Design review of a nanobody against a halobacterial pyridoxamine 5'-phosphate oxidase family protein

The nanobody covered a largely acidic surface of this target, a pyridoxamine 5'-phosphate oxidase family protein from Halobacteria. The site took in a helix near the N-terminus, a short loop and neighbouring strands. All structures and changes in binding described here were computed, and none was measured.

Target sequence: MVAVEMAADEIDAFLRGAGAGTLSLADGGESYAIPESFGYDGEHLYFQLVRDEDSRKMQFLDGTGTATFTVWTEAPAESVVARGTLEPVPDADVVTASNAIAENATVPTLNVVPDSTVDKLGMEYYRLVPEELTGRKFGANPESLAD

Starting nanobody: QVQLQESGGGLVMTGGSLRLSCAVSGRTANIWLMAWFRQAPGKEREFVSGMRVVGGTTYSADSVKDRFTISRDKTKNTVYLQMNSLKPEDTAVYYCAARTAASVRGITEAEKWAYWGQGTQVTVSS

Co-folded model of the target and the binder:
């Protein structure tokens, strides 16, 4: 099995074909990671995050300098890591965010309060502005390795 | 590490055309953006034109957007700047630059670009 770096067009195709991953936040040396649906428009990653003023997620959103989002598959064995600034989506870009999430994900968010309906949740659009966007893949069969 | 090598500069008359080339080599997998900057004597480097490696979207400074075209030959790993209707004000050293950050934020800011070529002189005479 051979590990190689993914080219930019491979990362782009991978992110457009995926719907969820892990959003990792950090504050004061403590980490907080949640599963989350996402969209990707070729530049930014988009999330619809549940807003709860008492939740630990909101505490980490305020404290995180650099956020990380990871997406992977096992067959084929591929992974992408995006690192950058996580920020609220400006009003002018909300339609872009909602469309990107709808194109990628089956559900708009994976981080919901149990027994709540989606329309009762405080939801805000956020985007990750990638400062680093890298991917790796492994050859899983002889045809991949023969290239 | 990425290496960039410009070529195609020279002396040209006002109204003429010139095509610059930038050969890209080394670890190119993580390059998301390519651009041309230029620097006239006594001035700071200024953005001329840039493009996304994926999808090919281009960006150009207003002063050149109708005259200069950036393009890329993926198979030759080469970026071009086609310069038409050249003016004496276009006289400068032209630099190829590459960027591993995926966002176009700060695309016109030279300090946001990690890799640079050595430059090629373009001189436009009257």
């Amino acid at each position: 099995m051979v590990a190689v770096e993914m080219a930019a067009d491979e990362i782009d195709a991978f992110l457009r074909g995926a719907g969820a991953g892990t959003l990792s936040l950090a504050d004061g040396g403590e980490s907080y990671a949640i599963p989350e649906s996402f969209g990707y428009d070729g530049e930014h990653l988009y999330f619809q995050l549940v807003r709860d003023e008492d939740s630990r997620k909101m505490q980490f959103l305020d404290g995180t300098g650099t956020a990380t989002f990871t997406v992977w598959t096992e067959a084929p064995a591929e992974s992408v890591v995006a690192r950058g600034t996580l920020e609220p989506v400006p009003d002018a870009d909300v339609v872009t965010a909602s469309n990107a999430i709808a194109e990628n994900a089956t559900v708009p968010t994976l981080n919901v309060v149990p027994d709540s309906t989606v329309d009762k949740l405080g939801m805000e659009y956020y985007r990750l502005v990638p400062e680093e966007l890298t991917g790796r893949k492994f050859g899983a069969n002889p045809e991949s390795l023969a290239d | 590490q990425v290496q960039l090598q410009e070529s195609g500069g020279g002396l040209v008359m006002t109204g003429g055309s010139l095509r610059l080339s930038c050969a890209v080599s080394g670890r190119t997998a993580n390059i998301w953006l390519m651009a041309w900057f230029r620097q006239a004597p006594g001035k700071e480097r200024e953005f001329v034109s840039g493009m996304r490696v994926v999808g090919g979207t281009t960006y150009s400074a207003d002063s050149v957007k109708d005259r200069f075209t950036i393009s890329r030959d993926k198979t030759k790993n080469t970026v071009y700047l086609q310069m038409n209707s050249l003016k004496p004000e276009d006289t400068a050293v032209y630099y190829c630059a590459a960027r591993t950050a995926a966002s176009v934020r700060g695309i016109t800011e030279a300090e946001k670009w990690a890799y640079w070529g050595q430059g090629t002189q373009v001189t436009v005479s009257s």

Residues are numbered sequentially along each chain, without an antibody numbering scheme. In the starting model, CDR1 and CDR2 met the target around its helix, from Glu5 to Asp12, and framework Lys74 formed a salt bridge with target Asp9. CDR2 also reached the loop carrying target Glu43, as did CDR3, which extended over the strands. Each mutant was compared with the template, meaning the best design up to that point. Mutations always refer to the binder.

Mutant 1. W32F ranked about the same as the template and was not kept. In CDR1, Trp32 lay against target Ala8, Ile11 and Leu133 and hydrogen-bonded to the Leu133 backbone. Phenylalanine lost that bond but covered the same hydrophobic residues, while binder Ser103 gained contact with target Glu43. The nonpolar contact probably mattered more than the indole's hydrogen bond.

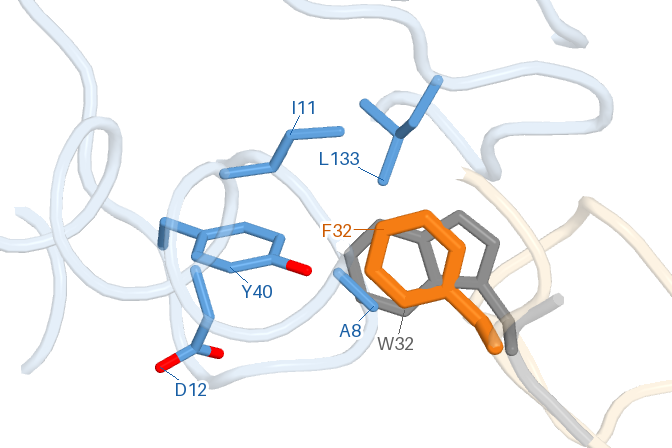
W32F beside target Ala8, Ile11 and Leu133, with the old side chain in gray, the new one in orange and target residues in blue. Each close-up shows one of several predicted models, with close polar atoms joined by dashes; the text goes by what most predictions agree on, which may be fewer bonds.

Mutant 2. S103G ranked far worse. Ser103 in CDR3 had only grazed target Glu43, His44, Val129 and Pro130, yet the glycine mutant could not be placed reliably on the target. Such light contacts hardly explain the loss, though glycine may have made the loop too flexible.

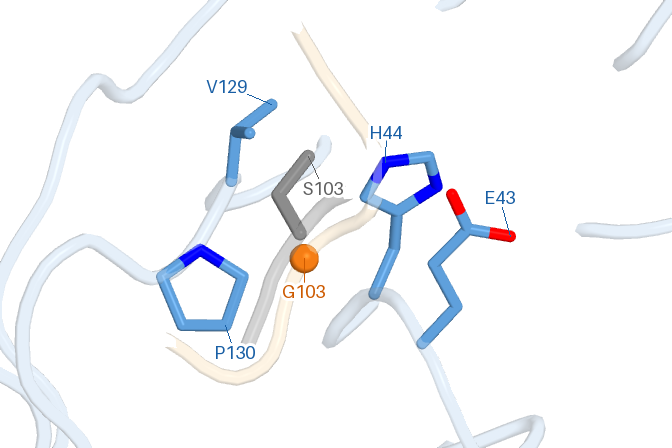
S103G with target Glu43, His44, Val129 and Pro130.

Mutant 3. R52D also fell far below the template. Arg52 in CDR2 had hydrogen-bonded to the backbone of target Gly42 and rested against Glu43. With aspartate, no dependable binding position emerged. The shorter side chain cannot donate that hydrogen bond, and its negative charge was probably unwelcome beside the glutamate.

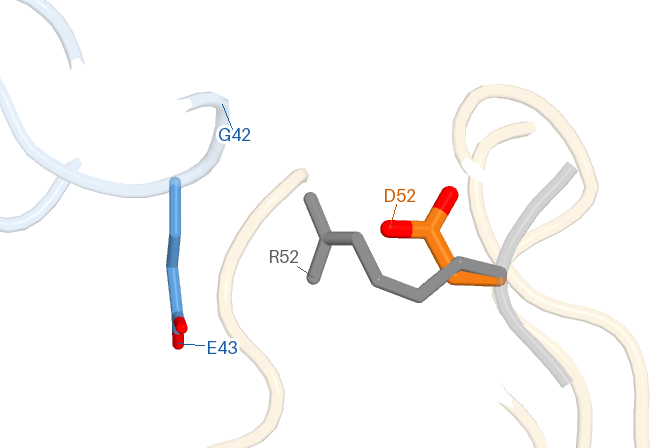
R52D laid onto the template's pose, with target Gly42 and Glu43.

Mutant 4. T100R left the ranking essentially unchanged, and the template stood. Thr100 in CDR3 only brushed target Glu131, and arginine found no lasting partner. A positive charge seemed to offer little unless it reached an acidic group.

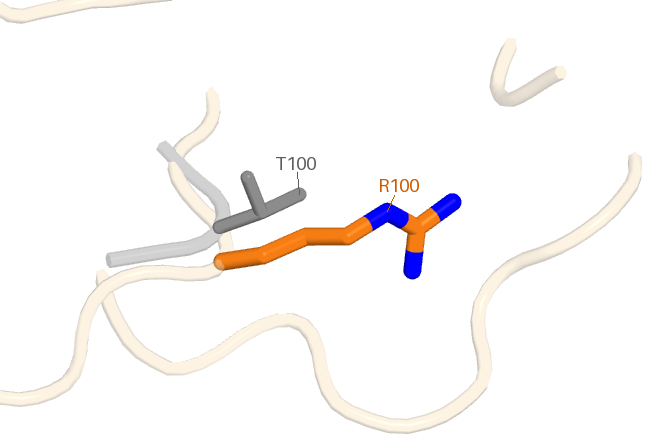
T100R, with no target residue close enough to be drawn.

Mutant 5. S103Q with R105S ranked far worse. In CDR3, Ser103 had sat lightly against the target, whereas Arg105 had formed a salt bridge with target Glu87 and lain against Val129, close to the like-charged Arg127. The mutant's placement was uncertain. Glutamine may have crowded the loop, or serine may have left Val129 uncovered, but the two effects could not be separated.

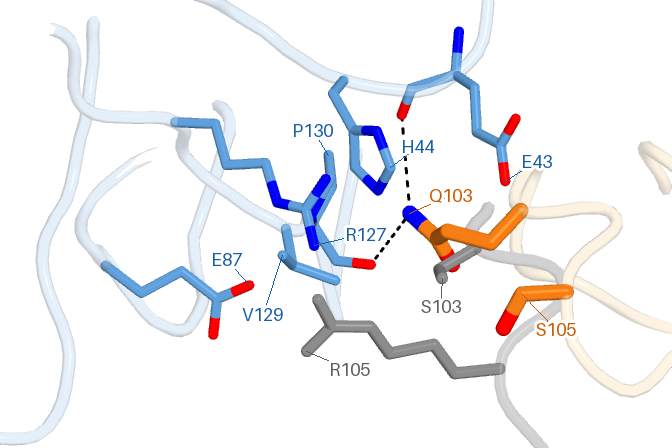
S103Q and R105S with target Glu43, His44, Glu87, Arg127 and Val129.

Mutant 6. A29R with A102S ranked better and became the template. Ala29 in CDR1 had made a backbone-to-backbone hydrogen bond with target Ala8. Arginine preserved it and added a salt bridge to Glu10, a hydrogen bond to the Glu5 backbone and contact with Ala7.

In CDR3, Ala102 had only skimmed target Glu43, Pro130 and Leu133, whereas serine settled against Glu43 and hydrogen-bonded to its backbone. Binder Trp32 also gained contact with target Asp12. Both mutations supplied hydrogen-bond donors to a surface rich in acceptors, but neither was tested alone, so the credit belonged to the pair.

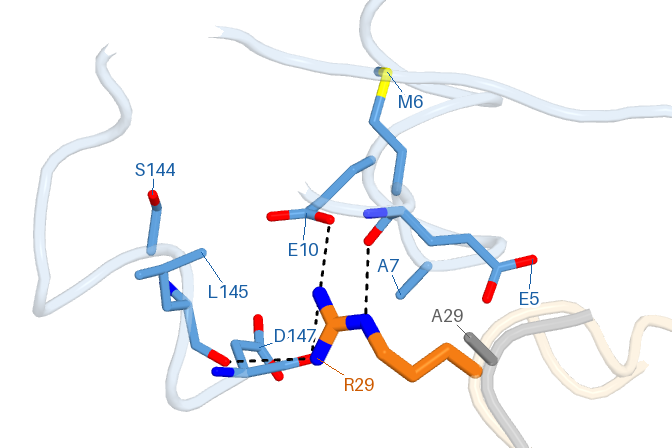
A29R with target Glu5, Met6, Ala7 and Glu10.

Mutant 7. V104T ranked better still and was carried forward. Val104 in CDR3 had rested against target Glu43 and bonded to it through the backbone. Threonine kept the close fit and added a side-chain hydrogen bond. It has nearly the shape of valine, with a hydroxyl in place of one methyl, so it probably gave the glutamate a polar partner without disturbing the loop.

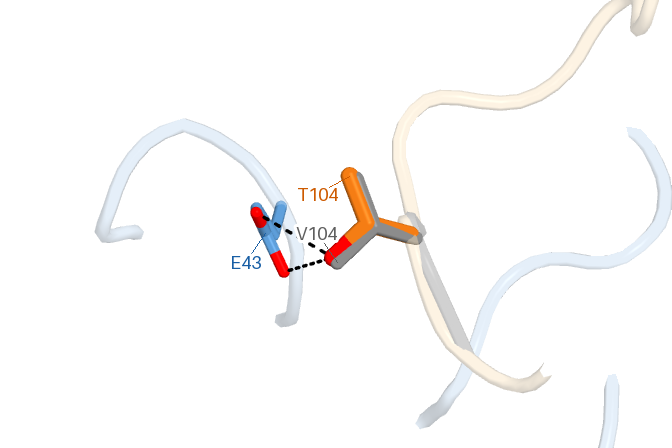
V104T beside target Glu43.

Mutant 8. R105F improved the ranking and was adopted. Arginine's salt bridge with target Glu87 disappeared, but so did its closeness to the positive charge of target Arg127. Phenylalanine lay against His44, Arg127 and Val129, and binder Ser103 gained contact with His44. Relief of repulsion and broader contact by the ring apparently outweighed the lost salt bridge.

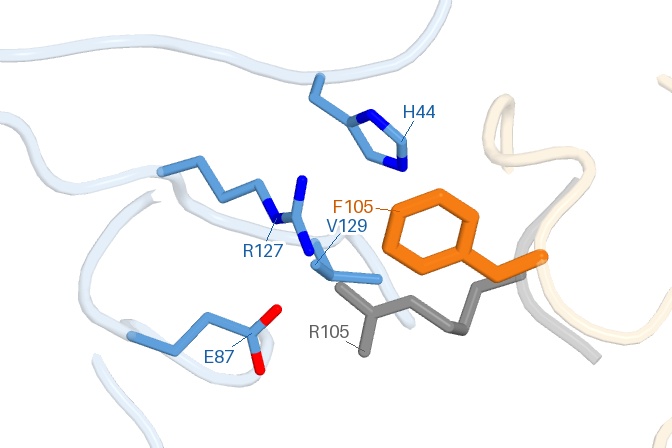
R105F with target His44, Glu87, Arg127 and Val129.

Mutant 9. W32F, now on the updated template, again ranked about the same and was not retained. Phenylalanine kept the contacts with target Ala8, Ile11 and Leu133 but lost the one with Asp12. Elsewhere, binder Thr100 gained a backbone hydrogen bond with target Leu133, and binder Ser102 bonded to target Tyr40. Binder Arg29 took over from Arg27 in lying against target Glu5. Either aromatic ring appeared to serve at position 32.

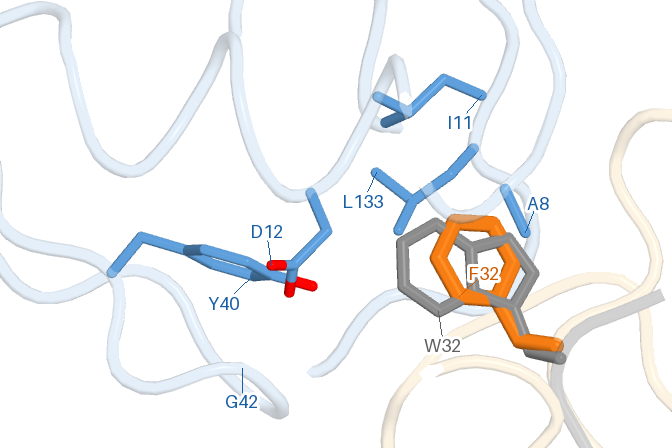
W32F with target Ala8, Ile11, Asp12, Tyr40 and Leu133.

Mutant 10. V53I made no real difference to the ranking and was set aside. Neither valine nor isoleucine at this CDR2 position made a persistent contact with the target, so the extra carbon presumably had nothing to engage.

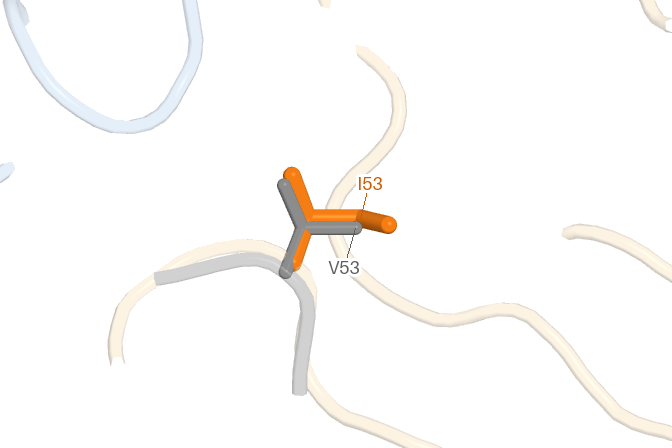
V53I, with no target residue near enough to be shown.

Mutant 11. With T104Y, the design ranked far worse. Thr104 had fitted against target Glu43 and hydrogen-bonded to it through both backbone and side chain. The tyrosine mutant gave no trustworthy model of the complex. Its hydroxyl sits at the end of a large ring, which probably could not fit where valine and threonine had.

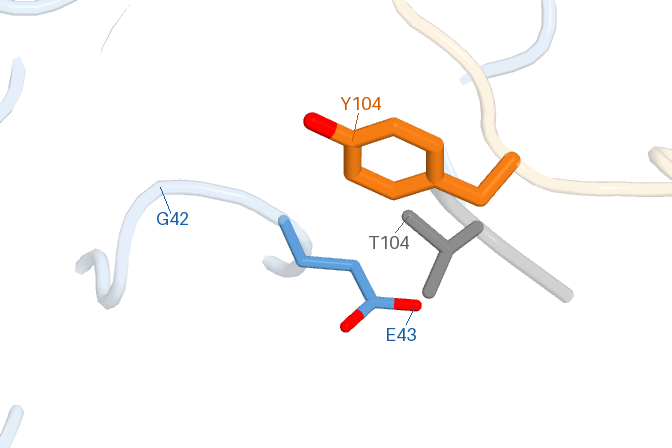
T104Y with target Gly42 and Glu43.

Mutant 12. S103G with F105Y dropped far below the template. By then Ser103 touched and hydrogen-bonded to target His44, while Phe105 covered His44, Arg127 and Val129. The mutant had no well-defined position on the target. S103G alone had been very damaging in mutant 2 and was the likelier cause, leaving tyrosine's own effect unknown.

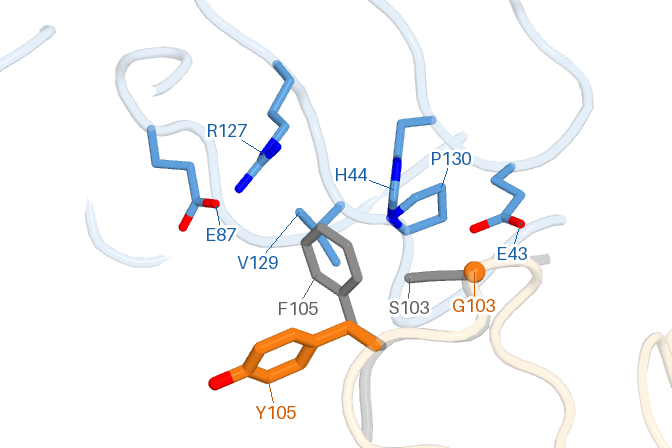
S103G and F105Y laid onto the template's pose, with target His44, Arg127 and Val129.

Mutant 13. A114K ranked level with the template, which stayed in place. Neither alanine nor lysine at this CDR3 position kept in touch with the target. As with T100R, positive charge without a partner brought no predicted benefit.

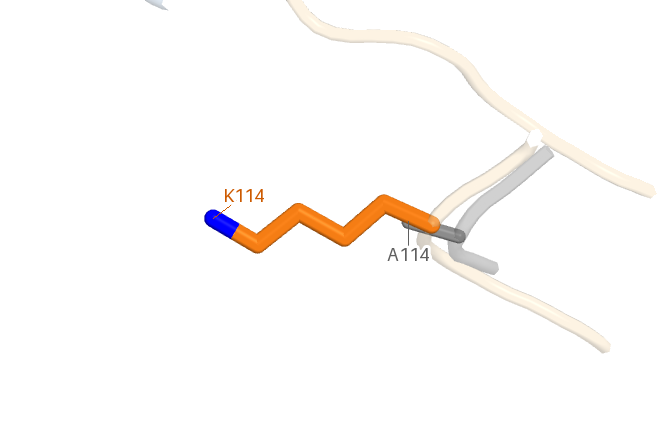
A114K, with no target residue within drawing distance.

Mutant 14. R29H with W32V ranked far worse. Arg29 had formed a salt bridge with target Glu10 and hydrogen bonds to the backbones of Glu5, Ala8 and Ala146, despite lying near the positive Lys137. Trp32 had covered target Ala8, Ile11, Asp12 and Leu133. The mutant could not be docked with any certainty.

Histidine is shorter than arginine and mostly neutral, and valine offers much less surface than an aromatic ring. Either could have contributed, although the starting design had been placed with only alanine at 29, which cast more suspicion on valine.

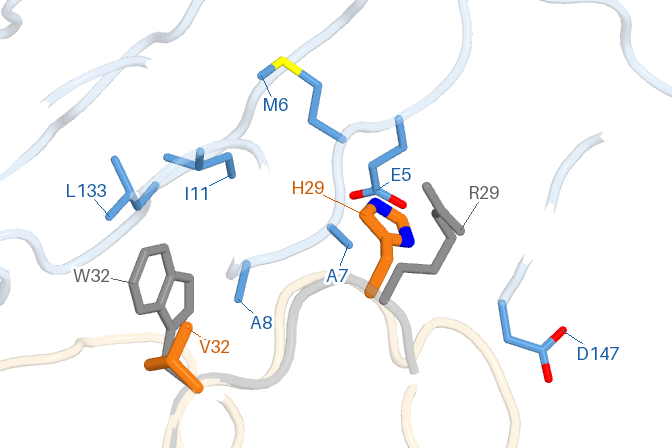
R29H and W32V laid onto the template's pose, with target Glu5, Ala8, Ile11 and Leu133.

Mutant 15. R27L neither raised nor lowered the ranking appreciably and was not taken forward. Arg27 in CDR1 had lain against target Glu5 and formed a salt bridge with it, whereas leucine made only glancing contact. The bridge seemed dispensable, perhaps because it lay at the edge of the site, where water weakens such pairs.

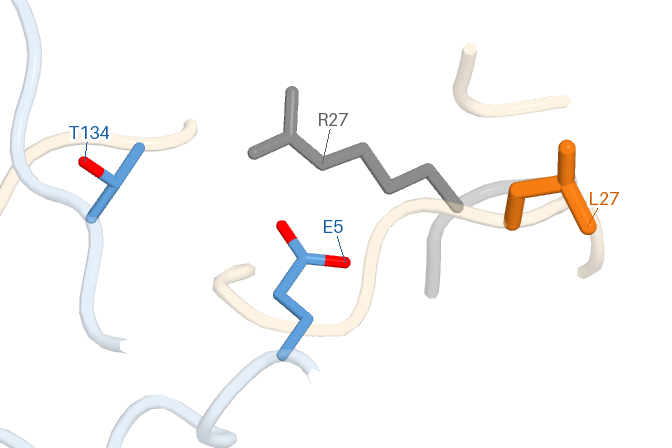
R27L with target Glu5 and Thr134.

Mutant 16. T104N ranked far worse. Asparagine nevertheless made the same kinds of contact with target Glu43 as threonine had. Elsewhere, binder Arg27 no longer lay against target Glu5, nor binder Ala101 against target Pro130. These changes did not readily explain so large a drop. Valine and threonine both branch at the beta carbon, unlike asparagine and tyrosine, so that shape may have helped to hold the loop.

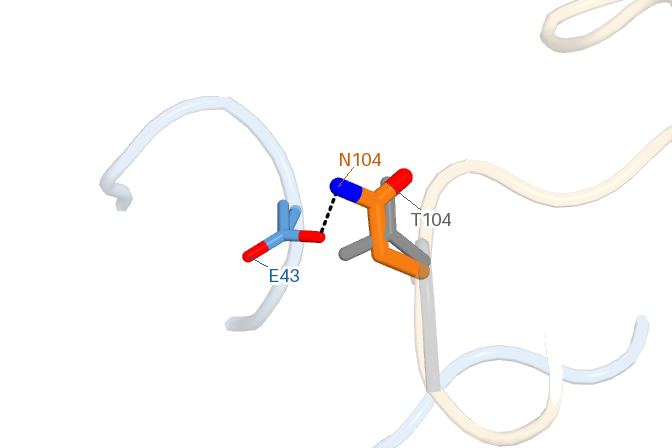
T104N beside target Glu43.

Mutant 17. The pair W32S and T100S ranked far worse too. Trp32 had covered the patch around target Ile11 and Leu133, while Thr100 had only brushed Leu133. The prediction did not settle on a credible complex. Position 100 had tolerated arginine, so replacing the ring at 32 with a small polar group was the more plausible cause, though it was not isolated.

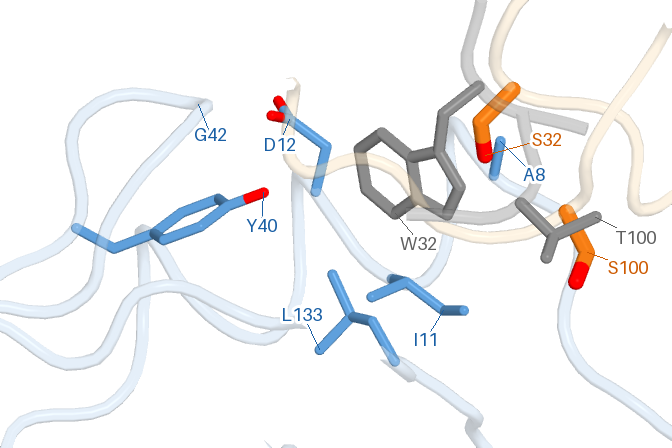
W32S and T100S with target Ala8, Ile11, Asp12 and Leu133.

Mutant 18. A101R ranked far below the template. Ala101 in CDR3 had nestled against target Pro130 and Glu131, and with arginine the binder's placement became unreliable. Although the glutamate offered an opposite charge, there was probably too little room for so long a side chain.

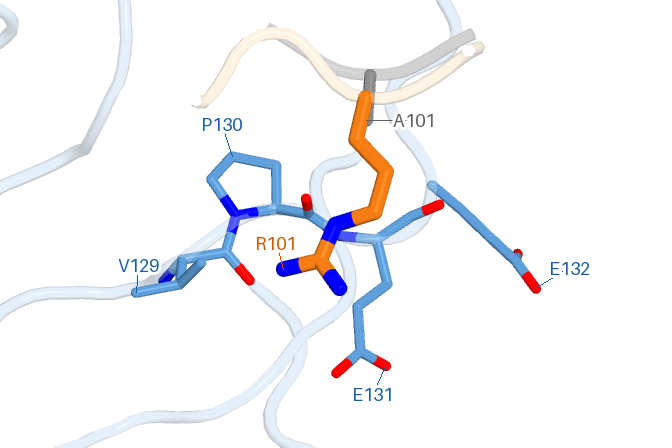
A101R laid onto the template's pose, with target Val129, Pro130, Glu131 and Glu132.

The best design overall was mutant 8, carrying A29R, A102S, V104T and R105F. It ranked far better than the starting nanobody, and its interface was predicted with confidence.

Final nanobody: QVQLQESGGGLVMTGGSLRLSCAVSGRTRNIWLMAWFRQAPGKEREFVSGMRVVGGTTYSADSVKDRFTISRDKTKNTVYLQMNSLKPEDTAVYYCAARTASSTFGITEAEKWAYWGQGTQVTVSS

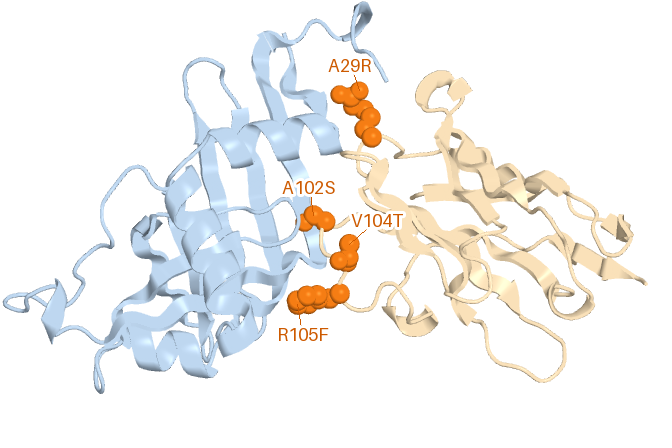
The whole final complex, with the target in pale blue, the binder in pale orange and side chains that differ from the start as orange spheres.

At the target's helix, the predictions favored an aromatic ring at binder position 32, either tryptophan or phenylalanine, over target Ala8, Ile11 and Leu133. Binder Arg29 reached target Glu10 and was favored together with Ser102. Binder Val54 also lay against the helix but was never varied, while the salt bridge from Arg27 appeared optional.

Around target Glu43 and His44, the predictions favored well-placed hydrogen-bond donors: Arg52 from CDR2, and the compact Ser102, Ser103 and Thr104 from CDR3. On the strands, they favored a small residue at binder position 101 against target Pro130 and Glu131, and phenylalanine over arginine at 105 beside target Arg127 and Val129.

They argued against aspartate at binder position 52, arginine at 101, glycine at 103 and tyrosine or asparagine at 104, and, less directly, against small side chains at 32. Acidic as this surface was, added positive charge appeared useful only where it had both a partner and room to fit.